Biochemist: The target is an inorganic diphosphatase from the Bacteroidota/Chlorobiota group: MPERGTRPLPLDLRALRPLVQDHLRWGAWARCIRQNGITVERPRTTAHPDYPSVIYPLDYGFVPGTLVTDGDPLDVFVGSGTTGLVGAILTTDHRQRDREVKLLYDCTPADVYTAHGFINYDRSLLEGVLVLRRPMARLWDAVEGSQAAR

The starting nanobody, numbered sequentially along its chain, is: QVQLVESGGGPVEAGGSLRLSCAASGRTIDNYAMAWFRQAPGKEREFLSVLRWIVAIISIADSVKGRFTMSRDPAKITVYLQMNGLKPEDTAVYYCAAVEVKGVLYYWAAEGYADWGQGTQVTVSS

Predicted complex (target, then binder):
């Protein structure tokens, strides 16, 4: 149940610039995931601990050994495919008034839409800009045997 | 078909630790998820943990989070379940399971797994 005492933060493209420059080094992030793995903290179908009506539609977790905010590791949605690192959602959390990067790993195109919709369901709380590592059509074409997508 | 062989079970006193192993063979498991389940007498199989193989993507059941951890050794094609702070209620046959990831995976459900080991007994005494 959101509080109605504050306006949502506008999406400020100037504030996104450092995230793009520092966090969208796709090759480095893909290597970090491969080296460190992913720890799933919120399995799909489970409720958010603070907002029980918010149900995770994908596995959600973090890359161990990473620091992208003060003390916080890099967050990741894990999809249902084998497509590797395909993109990120650049989020603004209006309650905590911060910005984060949430990676999209092993997501099919349907998983990408699902994660993006989930993040943006109540834009007074959280909103996010989808950034894809490759054009969306190339995500549809990612199949078994492709090593470049990992 | 992936062949799975569990080992490392046995008797242990309450508060103790064990490390279970599950060696996989028979085919490449690059696109597989491997899981640990347990089954106490008279109960259904209970999900404990899962690891996707090629990148260690790990989820652990809330009931054992903080006490059990899962890991793998790529050179030995083996997954491990490290069990600490063992309690009498952890007494069960522990099973390793595997399935190829081909879309949505409800990895906490035993019915989703195609290959199973024969199990290893863990007995925790008071």
């Amino acid at each position: 149940m959101p509080e109605r005492g504050t306006r949502p933060l506008p999406l400020d493209l100037r504030a996104l610039r450092p995230l793009v420059q520092d966090h969208l080094r796709w090759g480095a992030w893909a290597r970090c995931i491969r080296q460190n793995g992913i720890t799933v903290e919120r399995p799909r179908t489970t409720a958010h601990p603070d907002y029980p009506s918010v149900i995770y539609p994908l596995d959600y977790g973090f890359v161990p050994g990473t620091l992208v905010t003060d003390g916080d590791p890099l967050d990741v949605f894990v999809g249902s495919g084998t497509t590797g690192l395909v993109g990120a959602i650049l989020t603004t959390d209006h309650r905590q008034r911060d910005r984060e990067v949430k990676l999209l790993y092993d997501c099919t195109p349907a998983d990408v839409y699902t994660a993006h919709g989930f993040i943006n369901y109540d834009r007074s709380l959280l909103e996010g800009v989808l950034v894809l590592r490759r054009p969306m059509a190339r995500l549809w074409d990612a199949v078994e045997g492709s090593q470049a997508a990992r | 078909q992936v062949q799975l062989v569990e080992s490392g079970g046995g008797p242990v006193e309450a508060g103790g630790s064990l490390r279970l192993s599950c060696a996989a063979s028979g085919r490449t498991i690059d696109n597989y998820a491997m899981a640990w389940f347990r089954q106490a007498p008279g109960k259904e199989r209970e999900f404990l943990s899962v690891l996707r193989w090629i990148v260690a993507i790990i989820s652990i059941a809330d009931s054992v989070k903080g006490r059990f951890t899962m890991s793998r050794d790529p050179a030995k094609i083996t997954v491990y379940l490290q069990m600490n702070g063992l309690k009498p209620e952890d007494t069960a046959v522990y099973y390793c399971a595997a399935v190829e990831v081909k879309g949505v995976l409800y990895y906490w459900a035993a019915e989703g797994y195609a290959d199973w080991g024969q199990g290893t007994q863990v007995t925790v005494s008071s």

Structural biologist: Every structure and binding outcome here is a computational prediction, with no experimental measurement behind it.

Biochemist: Briefly, what does G103V in CDR3 do to predicted binding?

Structural biologist: It impairs it severely. In the parent, Gly103 makes a backbone-to-backbone hydrogen bond with the target's Ser80. With valine, the binder cannot be placed reliably. A side chain that branches so near the backbone may disfavor the loop shape glycine allows.

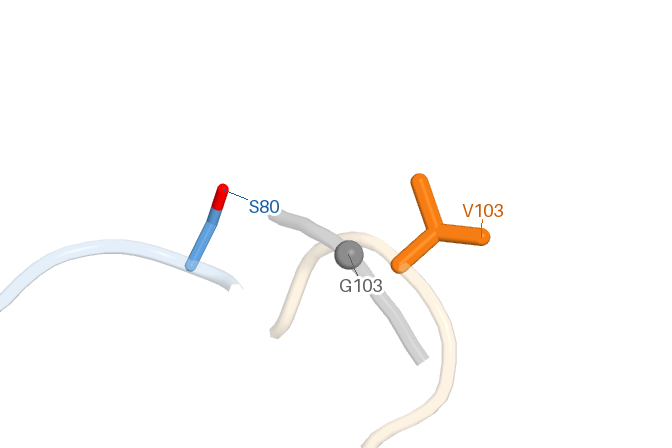
G103V overlaid on the parent's pose near target Ser80, with the old side chain gray, the new one orange and target residues blue. In every panel, a dashed line is a polar contact in that particular model; only those that persist from model to model count as bonds in the text.

Biochemist: How does G103Y alter the way the binder recognises the target?

Structural biologist: Predicted binding is about unchanged, though the pose shifts. Tyr103 makes no lasting contact. The binder's Arg52 trades its salt bridge with target Asp106 for one with Asp59, loses its bond to Gly81 and approaches the like-charged Arg44. Binder Val55 moves from Ile33 to Ile38. Bulk alone, then, cannot explain the valine result. We keep glycine.

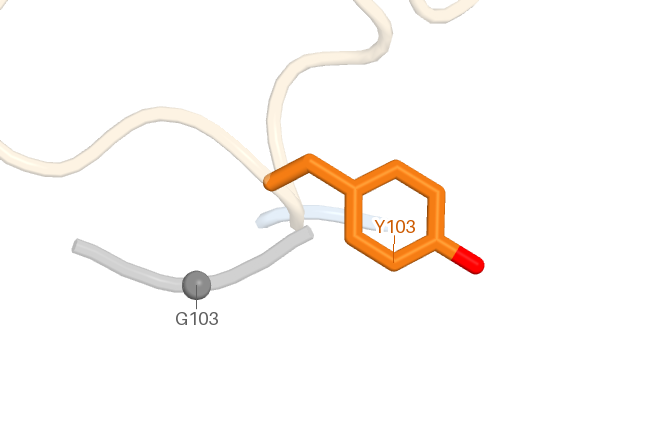
G103Y with the parent overlaid on the new pose, and no target residue near enough to draw.

Biochemist: Is N31D+I57V predicted to be the better binder?

Structural biologist: No, far worse, with no dependable pose. In the parent, Asn31 of CDR1 only grazes target Thr82, while Ile57 of CDR2 nestles against Ile38, Val78 and Tyr105. Valine might underfill that hydrophobic patch, but the new charge at 31 could matter too.

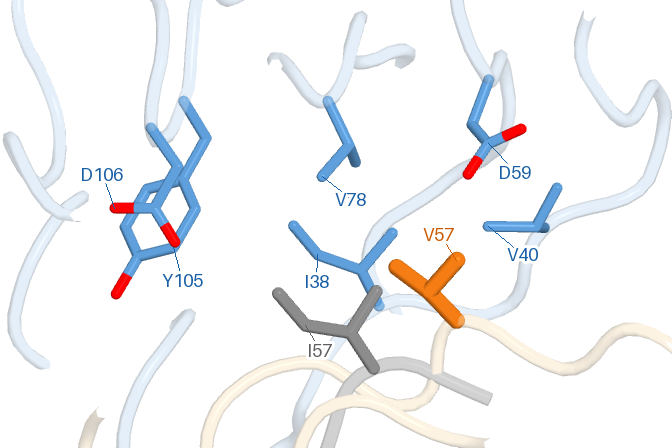
I57V among target Ile38, Val40, Val78 and Tyr105.

Biochemist: Which direction does predicted affinity move with S59T+L105Q?

Structural biologist: Upward, and this becomes the parent. In CDR2, Thr59 rests against target Val40 as serine did, and its extra methyl may suit that nonpolar neighbor. In CDR3, Leu105 only brushed target Arg44, and glutamine has no persistent contact, so a polar residue may be comfortable there. Either mutation could supply the gain.

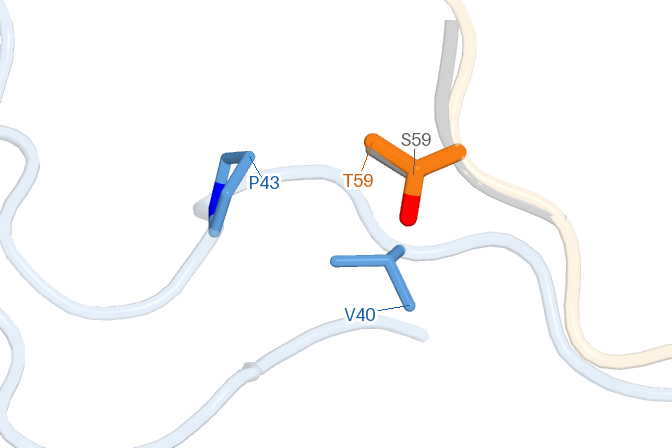
S59T beside target Val40 and Pro43.

Biochemist: Would you rate R52S+V104L positive, negative or null for predicted affinity?

Structural biologist: Strongly negative, most likely, and no convincing complex emerges. The parent's Arg52, in CDR2, hydrogen-bonds to the backbone of target Gly79 and pairs with Asp106. Serine has neither the reach nor the charge for that. But CDR3's Val104, which lies against target Arg44, changes too, so the causes are entangled.

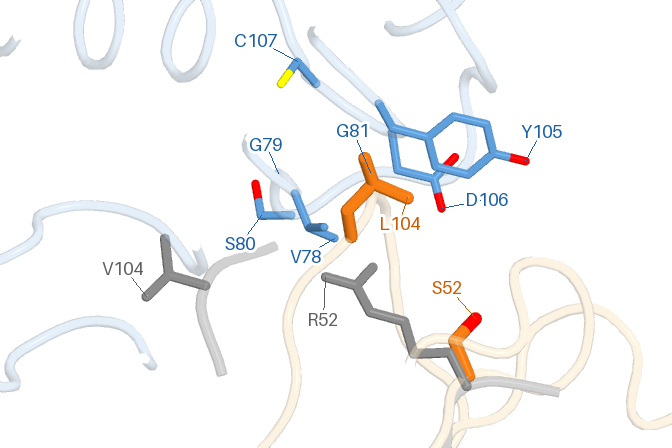
R52S+V104L overlaid on the parent's pose, near target Gly79, Ser80, Gly81 and Asp106.

Biochemist: Does N31S+T59S make it a weaker binder?

Structural biologist: Yes, it is predicted to be weaker. Asn31 sits against target Thr82 in this parent, and the shorter serine loses that contact. Ser59 still meets target Val40, but without threonine's methyl. Either loss could be responsible, so we keep both original residues.

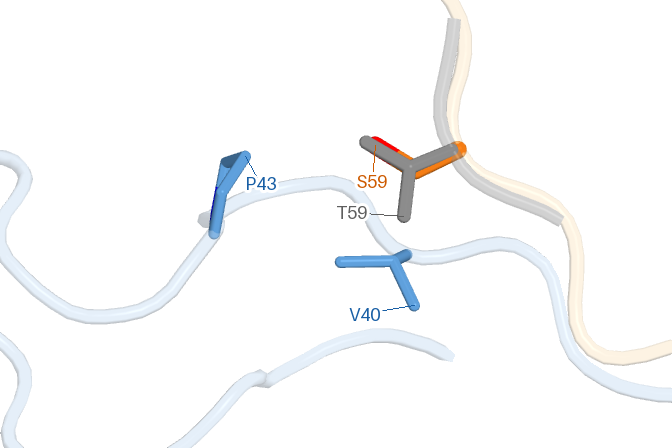
T59S next to target Val40 and Pro43.

Biochemist: What about A56Q+W108Q and binding?

Structural biologist: No appreciable effect is predicted, and the parent stays. Position 56 in CDR2 bonds to target Ile38 through its backbone, which glutamine does as well as alanine. CDR3's Trp108 only skims target Arg44 and Thr45 here, and glutamine skims Pro43 instead. Neither side chain seems critical in this parent.

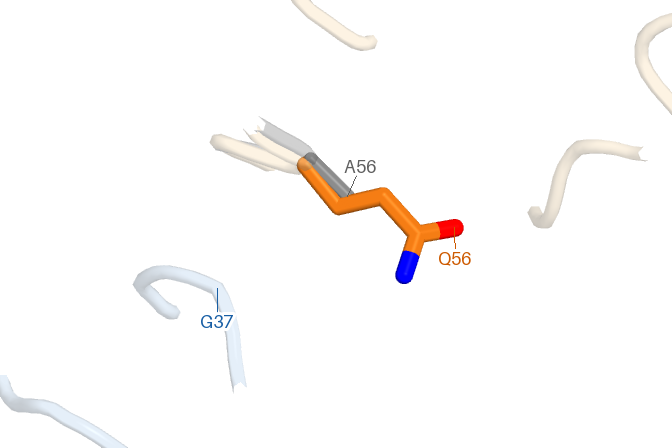
A56Q near target Gly37.

Biochemist: How does recognition change with T59L+Y106S?

Structural biologist: It is predicted to worsen greatly, leaving the binder's placement uncertain. Leucine may be too large for the spot Thr59 occupies against target Val40. The binder's Tyr106 makes only glancing contact with target Arg44 and Thr45, but its ring could be supporting CDR3. This trial cannot separate those explanations.

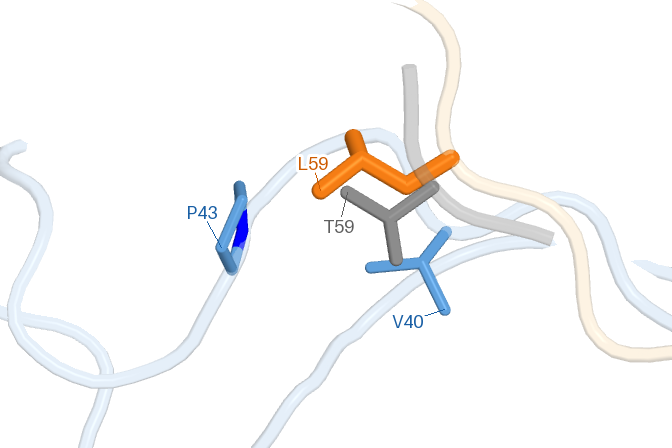
T59L with target Val40 and Pro43.

Biochemist: Is T59G alone predicted to bind better?

Structural biologist: No, worse. Glycine hardly reaches target Val40, where threonine made real contact. The binder's Trp108 gains contacts with target Val40 and Pro43 and a hydrogen bond to Asp59, yet these evidently fall short of compensating. Threonine probably helps by covering Val40, by steadying the local backbone, or both.

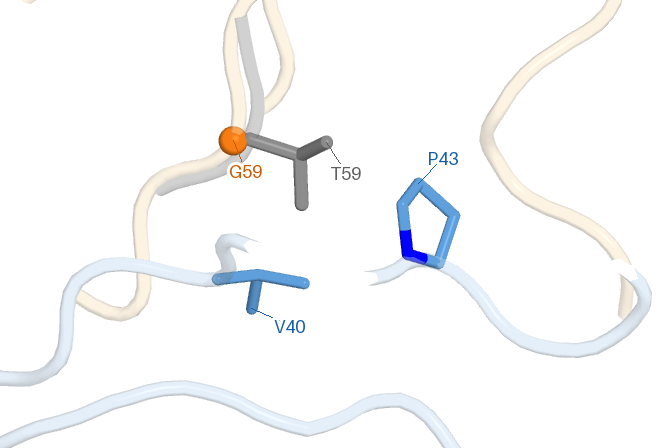
T59G facing target Val40 and Pro43.

Biochemist: Which way does the modelled affinity go with I58L+Y106E?

Structural biologist: Steeply downward, without a trustworthy pose. CDR2's Ile58 makes backbone hydrogen bonds with Ile38 and Val40 in a target strand. Leucine favors strand geometry less than isoleucine does, which might loosen that pairing. However, the lightly touching Tyr106 of CDR3 is again replaced, now by a charged residue, so neither mutation can be singled out.

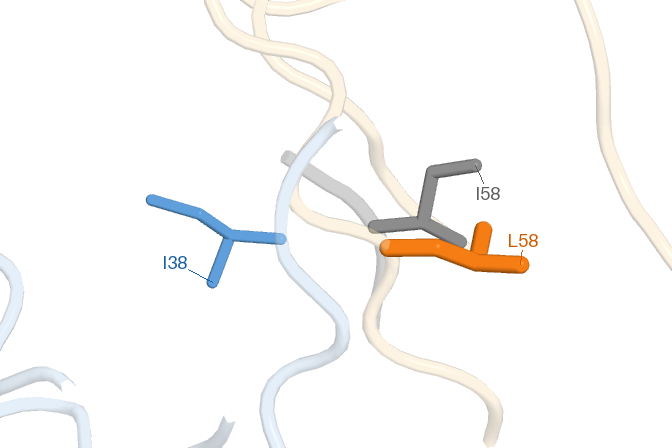
I58L overlaid on the parent's pose, beside target Ile38.

Biochemist: How do you rate V55Y for predicted affinity?

Structural biologist: Very negative, most likely. The parent's Val55, in CDR2, tucks against Ile33 and Arg34 of a target helix. With tyrosine, no well-defined binding mode is found. I would infer that the large ring does not fit where a compact side chain does.

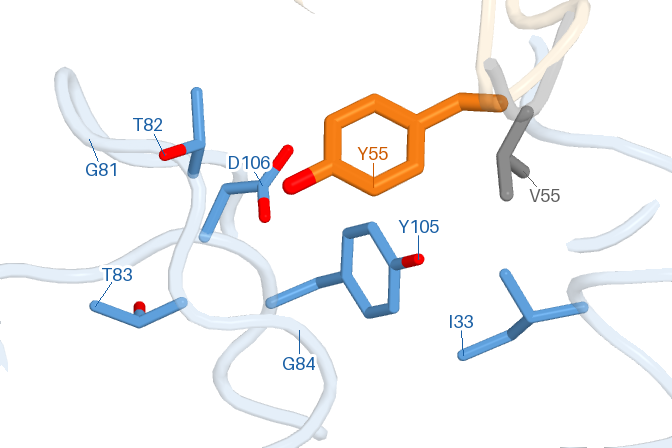
V55Y overlaid on the parent's pose, near target Ile33, Tyr105 and Asp106.

Biochemist: Does K102A, in CDR3, weaken binding?

Structural biologist: No, it is predicted to strengthen it, and we carry it forward. Lys102 only grazed target Ser80, and alanine makes no stable contact. Even the bond from binder Gly103 to Ser80 disappears, so that bond looks dispensable. The contacts do not explain the gain, though shedding a flexible positive side chain near an arginine-bearing surface might help.

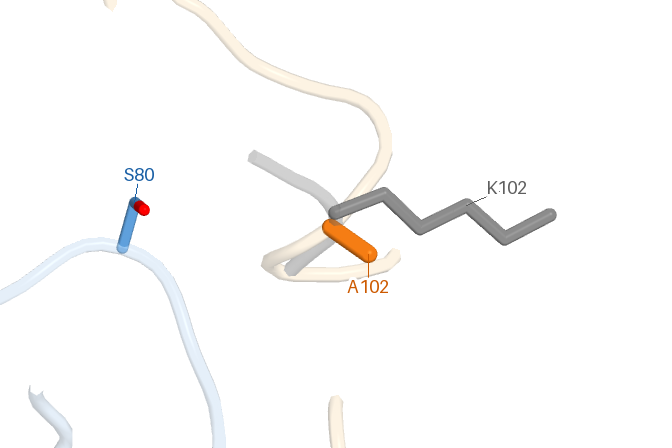
K102A close to target Ser80.

Biochemist: In brief, what does V55I+Y107I do?

Structural biologist: It badly impairs predicted binding. Ile55 keeps valine's contacts with target Ile33 and Arg34 and adds Tyr105. In CDR3, Tyr107 lay against target Arg44 and Asp59 and hydrogen-bonded to the aspartate, whereas isoleucine merely brushes Pro43. Losing the ring and hydroxyl is the more visible damage, but crowding at 55 remains possible.

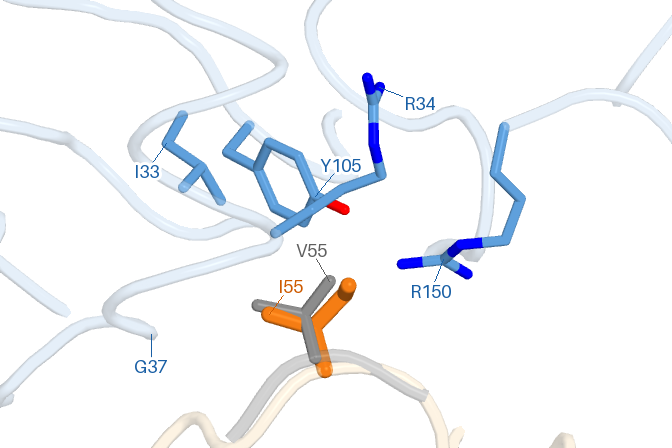
V55I among target Ile33, Arg34 and Tyr105.

Biochemist: How does I58T affect recognition of the target?

Structural biologist: Recognition worsens in the prediction. Threonine keeps both backbone bonds to target Ile38 and Val40, but the binder's Tyr107 loses its hydrogen bond and packing with target Asp59. Isoleucine's larger nonpolar side chain may therefore help hold CDR3 in position, a job beyond the strand pairing.

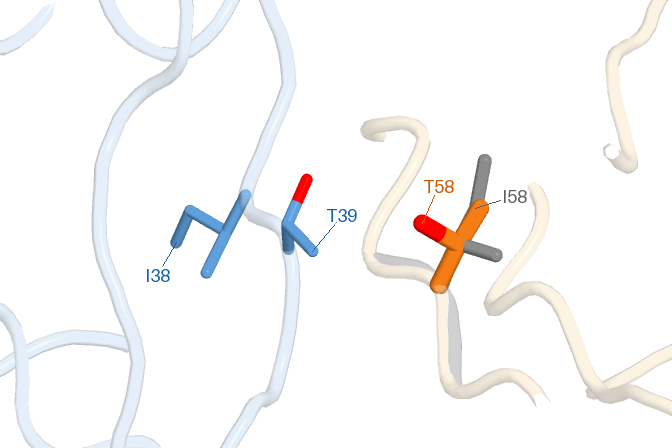
I58T alongside target Ile38 and Thr39.

Biochemist: Is the I57F variant expected to be the better binder?

Structural biologist: No, much worse. Isoleucine fits against target Ile38, Val78 and Tyr105, while phenylalanine only skims Ile38 and Val40. The binder also loses Arg52's salt bridge to Asp106, Val55's contact with Arg34 and Ala56's bond to Ile38. Its Val55 now meets Ile38, and Val101 and Val104 make backbone bonds to Arg44, but that is not enough. The ring seems to dislodge CDR2.

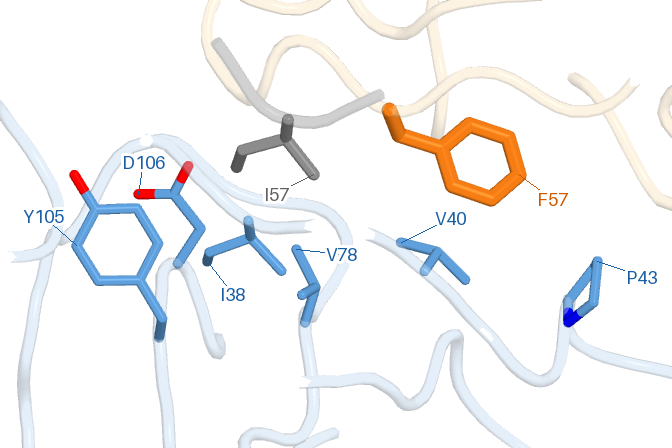
I57F near target Ile38, Val40, Val78 and Tyr105.

Biochemist: Where does predicted affinity move with Y113W?

Structural biologist: Upward, giving a new parent. Neither tyrosine nor tryptophan at this CDR3 position makes sustained contact with the target. Elsewhere, binder Arg52 gains a hydrogen bond to the backbone of target Gly81, and binder Val101 settles against Thr82. The effect is presumably indirect, perhaps through the larger ring bracing the loop.

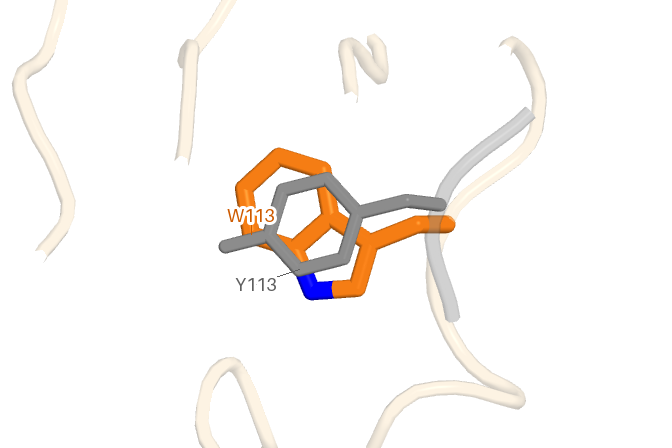
Y113W, with no target residue close enough to show.

Biochemist: Is R52N positive, negative or null for predicted affinity?

Structural biologist: Heavily negative, most likely, with no credible docking arrangement. Despite lying near the target's positive Arg44, Arg52 bonds to the Gly79 and Gly81 backbones and forms a salt bridge with Asp106. Asparagine is polar, but short and neutral. This single mutation suggests that arginine's reach and charge matter.

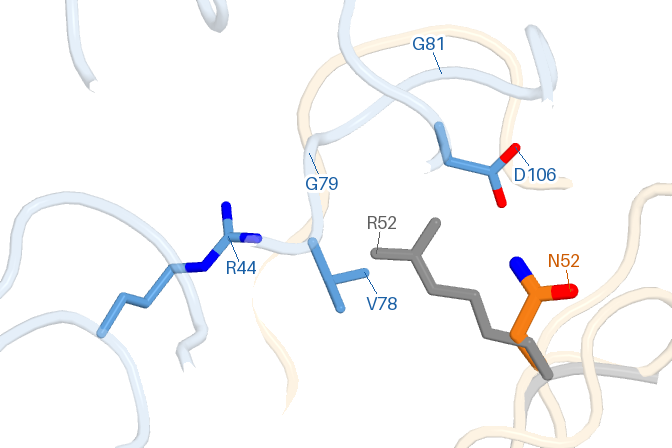
R52N overlaid on the parent's pose, near target Arg44, Gly79, Gly81 and Asp106.

Biochemist: Does V55T make this a weaker binder?

Structural biologist: Yes, far weaker by prediction, and its position on the target becomes unclear. Threonine has nearly valine's shape but puts a hydroxyl in place of a methyl, where the parent meets target Ile33 and Arg34. Burying that polar group is probably costly. Taken with tyrosine, it suggests this site is selective for both size and hydrophobicity.

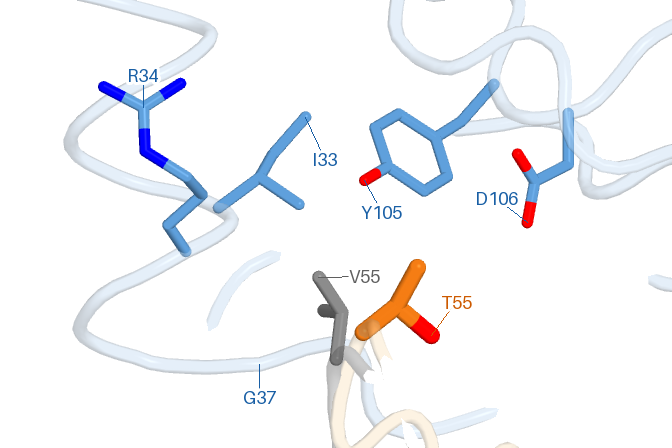
V55T overlaid on the parent's pose, by target Ile33 and Arg34.

Biochemist: Which design comes out best overall?

Structural biologist: The one carrying S59T+K102A+L105Q+Y113W, which is predicted to bind far better than the start and has a confidently modelled interface. Its sequence is: QVQLVESGGGPVEAGGSLRLSCAASGRTIDNYAMAWFRQAPGKEREFLSVLRWIVAIITIADSVKGRFTMSRDPAKITVYLQMNGLKPEDTAVYYCAAVEVAGVQYYWAAEGWADWGQGTQVTVSS

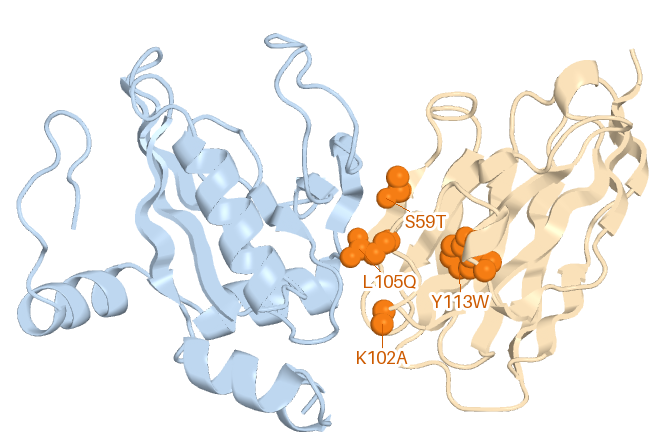
The final complex, with the target pale blue, the binder pale orange and the side chains that differ from the start as orange spheres.

Biochemist: So what does this target want from a binder?

Structural biologist: The predictions favor a closely fitting CDR2. Its Ala56 and Ile58 pair through their backbones with the target strand at Ile38 and Val40. Position 55 wants a small hydrophobic side chain against the helix, and 57 wants isoleucine against target Ile38, Val78 and Tyr105. Isoleucine is also preferred at 58, and threonine at 59 against Val40. Arg52 supplies a long, positive side chain for target Asp106 and the backbones of Gly79 and Gly81.

Around that core, the binder's Tyr107 hydrogen-bonds to target Asp59, its Asn31 and Val101 meet Thr82, and its seemingly replaceable Trp108 lies on Arg44 and Thr45. CDR3 positions with little or no contact offer room for predicted gains, as Ala102 and Trp113 show.

The predictions argue against aromatic rings at binder positions 55 and 57, a polar group at 55, a short neutral residue at 52, threonine at 58, glycine at 59 and valine at 103. Replacing the binder's Tyr106 or Tyr107 also looks risky, although each changes only alongside another mutation.